User: The target is an STY0301 family protein from Rhodocyclales, possibly a single domain of it.

Target: MMMHQGMILLLATMALPGAGAVAGELRIDCPESIAAVESLDGAGEAWRVETDLGKRGKLLDSISVFSGPPVEMASLVPDRSSERKQRRISAWEFSTQSSEAYWVACTYTNSTLLLTRQLPSGVRRCELSERLRPNGVKLGIEDMKCEFD

Starting binder: MIKEIIEKIRKYKESIKFINRLQPGQRGQVVLYLPEEGIYVEAILKKEEDGKVVLVSAKKGKDPKEPYKPIPVTEEDKEDIR

Predicted structure:
Amino acid sequence: MMMHQGMILLLATMALPGAGAVAGELRIDCPESIAAVESLDGAGEAWRVETDLGKRGKLLDSISVFSGPPVEMASLVPDRSSERKQRRISAWEFSTQSSEAYWVACTYTNSTLLLTRQLPSGVRRCELSERLRPNGVKLGIEDMKCEFD
Amino acid sequence: MIKEIIEKIRKYKESIKFINRLQPGQRGQVVLYLPEEGIYVEAILKKEEDGKVVLVSAKKGKDPKEPYKPIPVTEEDKEDIR
């Protein structure tokens, strides 16, 4: 009696393995800000290092796509880019025949830090949406989505 | 200045790995520092259909907070970097 009711919690309709995942879409949610711990590389001996706490916060600047590990410091230029009504849409398109791993990186204003992650295999397209000021200067990132087979 | 940029790209081993991974028609960006000039360079490379990789545009700047300024790239500058 009770064991079948526990098996009915296999109303695994809530654990539907295909739900959402079959859509083949990944949202890239970069943190809007990060707090950096900085050190001076090759510090001189005559100086003391202190942190200006008002400058620890680093705001999200852009999202880049890389072919291969981001440590190589080379990113892919969007295949398409357009601007309309204070929005810039950039797209990267990938051959499904490529065996390369693609990565995304969140970059931050006034920081050398990147937050990176590898995209799942089979990525076909990534699209970045940015909001612009009327003069065309970037206000911020609106959305970043990648599509998969 | 363009020849110096190309030679710098050729010396950087990870740039060569990146160049080899580009698909025909893809463009990639490489950021370089030129210490003698004290400037940064953003270089756009493109892999052509025949597999050659060429510099298609470049910009320079001393301060990452400022807009970078274009460096002219001529047809004579478009040699295979590989």
């Amino acid at each position: 009696m009770m064991m079948h009711q526990g098996m009915i919690l296999l109303l695994a309709t809530m654990a539907l393995p295909g739900a959402g995942a079959v859509a083949g879409e990944l949202r890239i949610d970069c943190p809007e800000s990060i707090a950096a711990v900085e050190s001076l590389d090759g510090a001189g001996e005559a100086w003391r290092v202190e942190t200006d706490l008002g400058k620890r916060g680093k705001l999200l600047d852009s999202i880049s796509v890389f072919s291969g590990p981001p440590v190589e410091m080379a990113s892919l230029v969007p295949d398409r880019s357009s601007e309309r009504k204070q929005r810039r849409i950039s797209a990267w398109e990938f051959s499904t025949q490529s065996s390369e791993a693609y990565w995304v990186a969140c970059t931050y204003t006034n920081s050398t830090l990147l937050l990176t992650r590898q995209l799942p295999s089979g990525v076909r397209r990534c699209e970045l949406s940015e909001r612009l000021r009327p003069n065309g200067v970037k206000l911020g990132i609106e959305d970043m989505k990648c599509e998969f087979d | 200045m363009i020849k110096e940029i190309i030679e710098k790209i050729r010396k950087y081993k990870e740039s060569i790995k990146f160049i080899n991974r580009l698909q025909p028609g893809q463009r990639g960006q490489v950021v370089l520092y030129l210490p003698e000039e004290g400037i940064y360079v953003e270089a756009i490379l493109k892999k052509e259909e025949d597999g050659k990789v060429v510099l298609v545009s470049a910009k320079k700047g001393k301060d990452p907070k400022e807009p970078y300024k274009p460096i002219p790239v001529t047809e004579e500058d478009k040699e295979d970097i590989r």

How does this minibinder sit?

Reply: All structures and outcomes here are computed predictions, not measurements. In the binder's first strand, R27 and Q29 pair backbone to backbone with target V77 and S75, while binder I44 rests against V77. From the binder's second helix, E14 touches target E72, F18 lies against target A74 and L76, and R21 forms salt bridges with target E72 and E100.

User: In the model, do the binder mutations F18->L and P24->I tighten or loosen the complex?

Reply: They tighten it, and both carry forward. The smaller L18 keeps target A74 but gives up L76, while loop position 24 makes no lasting contact. Binder K17 gains a salt bridge with target E72, and binder E14 meets target M73. The helix may sit better, though neither mutation is isolated.

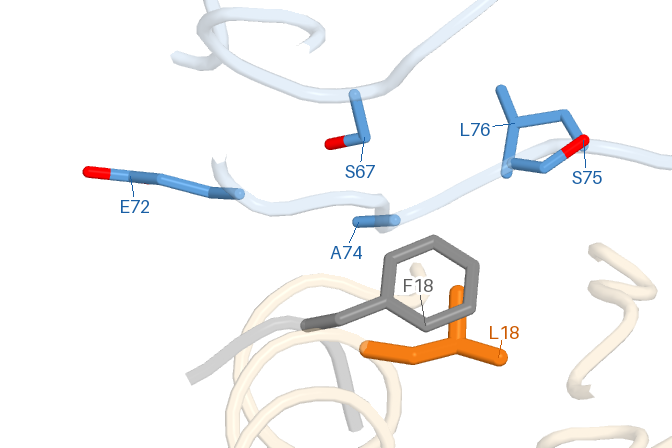
F18->L near target E72, A74 and L76, with old side chains gray, new ones orange and target residues blue. In every panel, a dashed line is a polar contact in that particular model; only those that persist from model to model count as bonds in the text.

User: If the best design so far acquires G28->Q, which way would predicted binding move?

Reply: Sharply downward, with no reliable pose. G28 lies between the binder's two pairing residues, grazing target S75, L76 and V77. A side chain there probably crowds the strands.

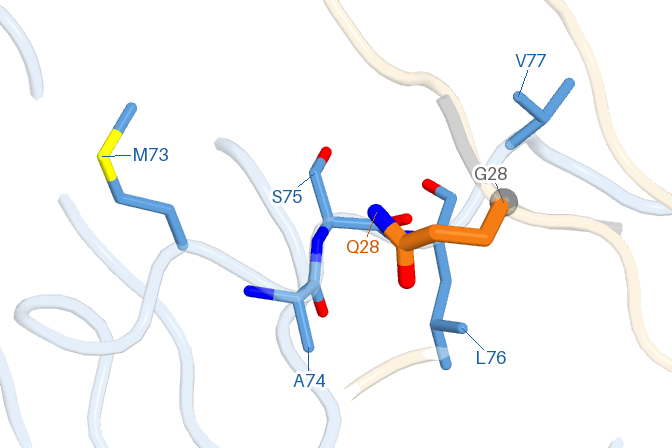
G28->Q overlaid on the earlier pose, near target S75, L76 and V77.

User: True or false: with L22->V, G25->D and Q29->N, predicted binding falls below the best design so far.

Reply: True, far below, and the pose becomes uncertain. Before, L22 brushes target L76, G25 brushes target D79, and Q29 pairs with target S75. An aspartate might repel D79, but any of the mutations could be responsible.

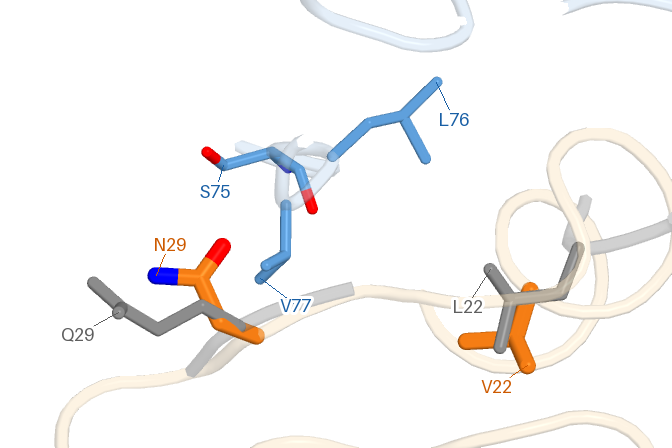
Q29->N and L22->V overlaid on the earlier pose, near target S75, L76 and V77.

User: With R27->A and Q29->R, do we lose predicted affinity?

Reply: Yes, it falls. Both positions keep their backbone pairing, but A27 lacks the arginine's hydrogen bond to the backbone of target P78. That is a plausible cause, though R29 may contribute.

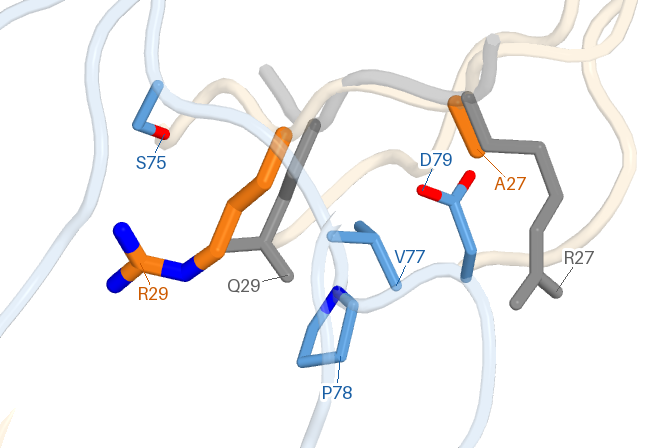
R27->A and Q29->R near target S75, V77 and P78.

User: Do Q29->L and Y33->D tighten or loosen the modelled complex?

Reply: They tighten it, and both are kept. L29 still pairs with target S75, and position 33 stays clear of the target. Binder R21 trades a hydrogen bond to target S67 for contact with G68. Leucine may suit the nearby hydrophobic target V77, but the credit cannot be divided.

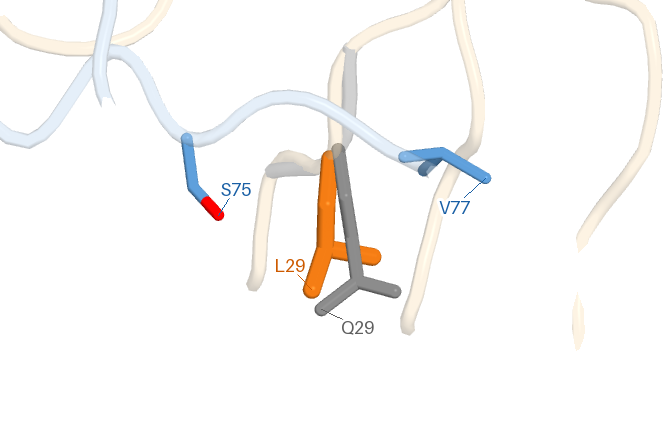
Q29->L beside target S75 and V77.

User: Supposing we add L18->K and R21->H, where does predicted binding go?

Reply: Far downward, without a dependable pose. Lysine puts a charge where leucine meets target A74. Histidine, shorter and mostly neutral, is unlikely to replace arginine's salt bridges to target E72 and E100. Either could matter.

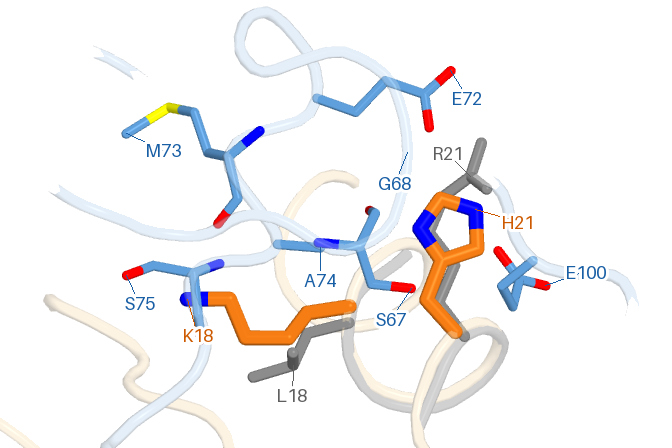
R21->H and L18->K overlaid on the earlier pose, near target E72, A74 and E100.

User: True or false: E14->P weakens predicted binding.

Reply: False; it improves, and P14 stays. Like glutamate, proline rests against target M73, while binder R21 regains its hydrogen bond to target S67 and leaves G68. A nonpolar ring may suit methionine, and removing a negative charge near target E72 may help.

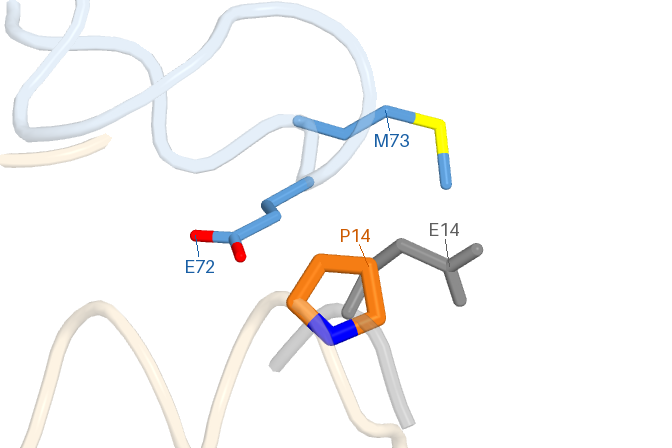
E14->P beside target E72 and M73.

User: Do K47->R, E49->K and V56->A cost us predicted affinity?

Reply: No, we gain it, and all three join the best design so far. None has a lasting target contact before or after, so contacts do not explain the gain.

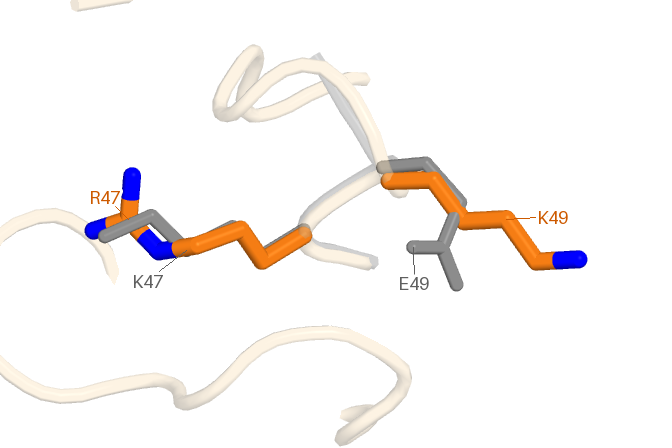
K47->R and E49->K, with no target residue close enough to draw.

User: Is the modelled complex tighter or looser with Q23->D, Q26->M and R27->K?

Reply: Much looser, with no trustworthy pose. Q23 grazes target E100, which aspartate could repel. Methionine cannot reproduce Q26's hydrogen bond to target Y102, and lysine may miss the P78 backbone that R27 reaches. Their separate effects are unknown.

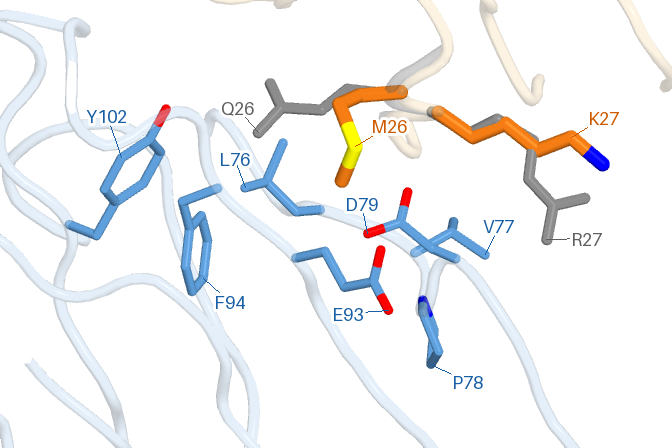
R27->K and Q26->M overlaid on the earlier pose, near target V77, P78 and Y102.

User: Which way would G25->N and T74->E move predicted binding?

Reply: Probably nowhere, so neither is adopted. N25 skims target D79 as glycine does, and binder position 74 stays off the interface. Binder Q26 picks up contact with target L76 without evident benefit.

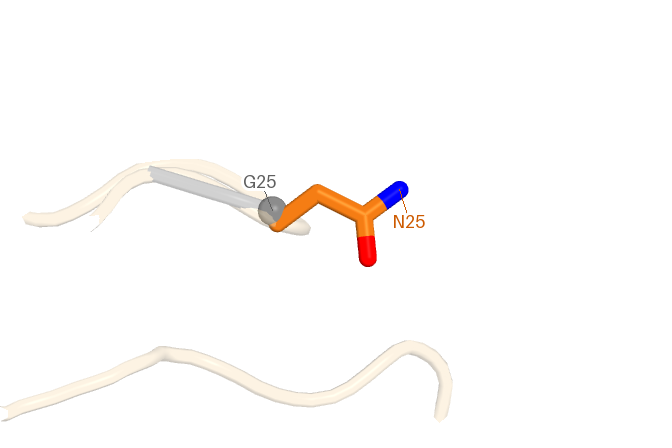
G25->N, with no target residue near enough to show.

User: True or false: L18->Y, R21->H and Q23->W lower predicted binding.

Reply: True, steeply, and the pose is unresolved. Bulky rings replace L18 against target A74 and Q23 near target S98, E100 and Y102. H21 features in another large loss, which suggests the arginine's salt bridges matter, although it never changes alone.

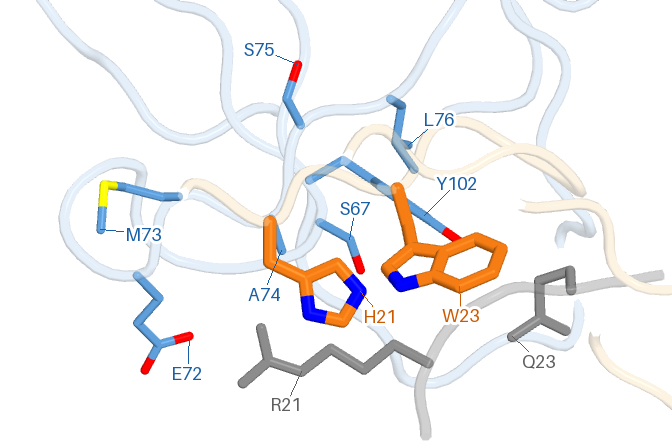
R21->H and Q23->W overlaid on the earlier pose, near target S67, E72 and Y102.

User: If we make E66->S, do we lose predicted affinity?

Reply: No, it holds about level, and the best design so far stands. Neither side chain at this loop position engages the target.

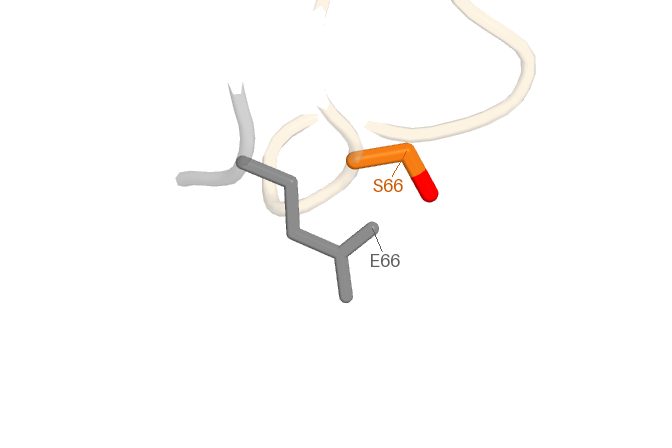
E66->S, with no target residue in drawing range.

User: Do N20->E and T74->E tighten or loosen the modelled complex?

Reply: Neither, so they are left out. Both positions lack steady target contacts. Binder K17 stops packing against target E72, at no apparent cost.

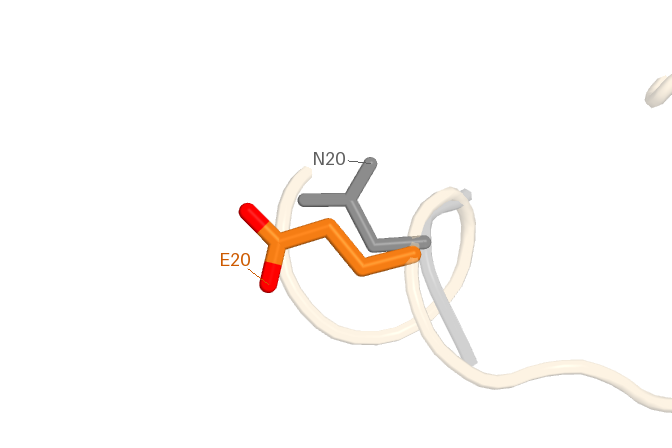
N20->E, with no target residue close enough to include.

User: Were we to add V31->K and K65->E, where would predicted binding go?

Reply: It would stay roughly flat, and they are not kept. Neither position contacts the target consistently, which may explain why the charge changes are tolerated.

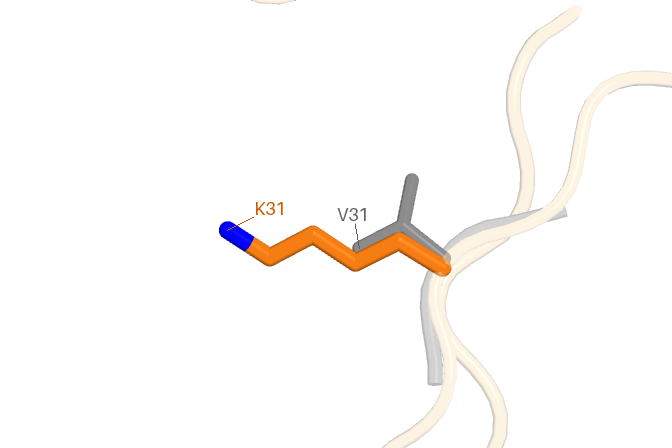
V31->K, with no target residue near enough to draw.

User: True or false: Q23->A and R27->W reduce predicted binding.

Reply: True, by a large margin. A23 loses glutamine's light touch on target S98, E100 and Y102. W27 still pairs with and lies against target V77 but, like alanine earlier, lacks the hydrogen bond to P78. That shared loss points toward arginine without isolating it.

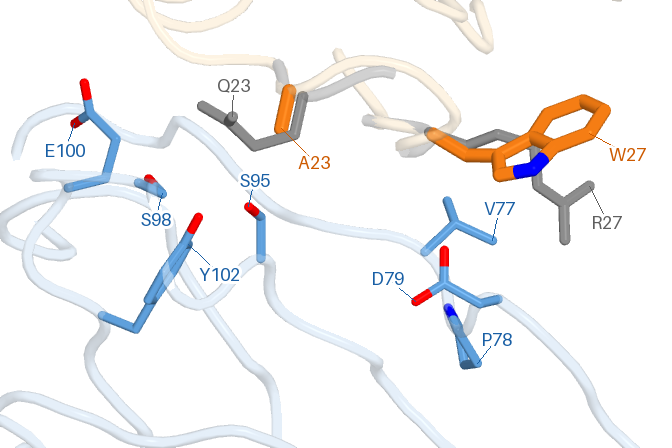
R27->W and Q23->A near target V77, P78, E100 and Y102.

User: With Y12->D and I16->Q, does predicted affinity drop?

Reply: Yes, greatly. D12 loses tyrosine's slight contact with target M73, and position 16 touches the target in neither form. Binder Q26 gains contact with target L76 but loses its hydrogen bond to Y102. Replacing two hydrophobic residues may unsettle the binder's helix, though that is conjecture.

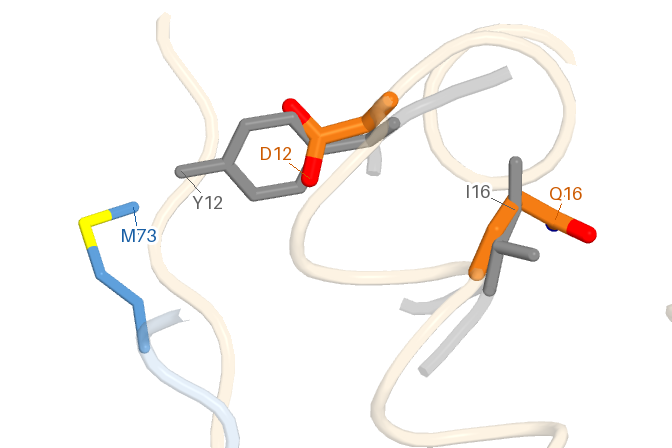
Y12->D and I16->Q near target M73.

User: Which design comes out best, and what does this target want?

Reply: It carries E14->P, F18->L, P24->I, Q29->L, Y33->D, K47->R, E49->K and V56->A. Its interface is confidently modelled, and its predicted binding is far better than the starting design's.

Final binder: MIKEIIEKIRKYKPSIKLINRLQIGQRGLVVLDLPEEGIYVEAILKREKDGKVVLASAKKGKDPKEPYKPIPVTEEDKEDIR

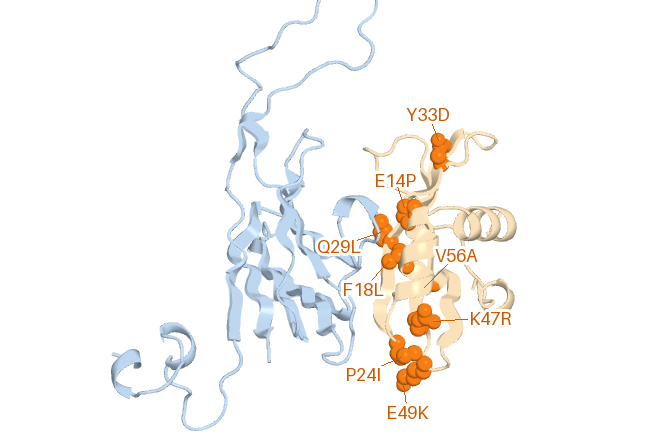
The final complex, with the target pale blue, the binder pale orange and side chains that differ from the start as orange spheres.

The predictions favor a binder strand that pairs with target S75 and V77, with glycine at 28 and hydrophobic L29 and I44 against V77. Binder R27 reaches the backbone of target P78, and binder Q26 hydrogen-bonds to target Y102.

On the helix, they favor positive side chains facing the target's acids: R21 for E72 and E100, and K17 beside E72. Compact nonpolar P14 and L18 cover target M73 and A74.

They disfavor glutamine at 28 and, less certainly because the mutations come in groups, replacing R21 or R27, putting lysine or tyrosine at 18, changing Q23, or swapping Y12 and I16 for more polar residues.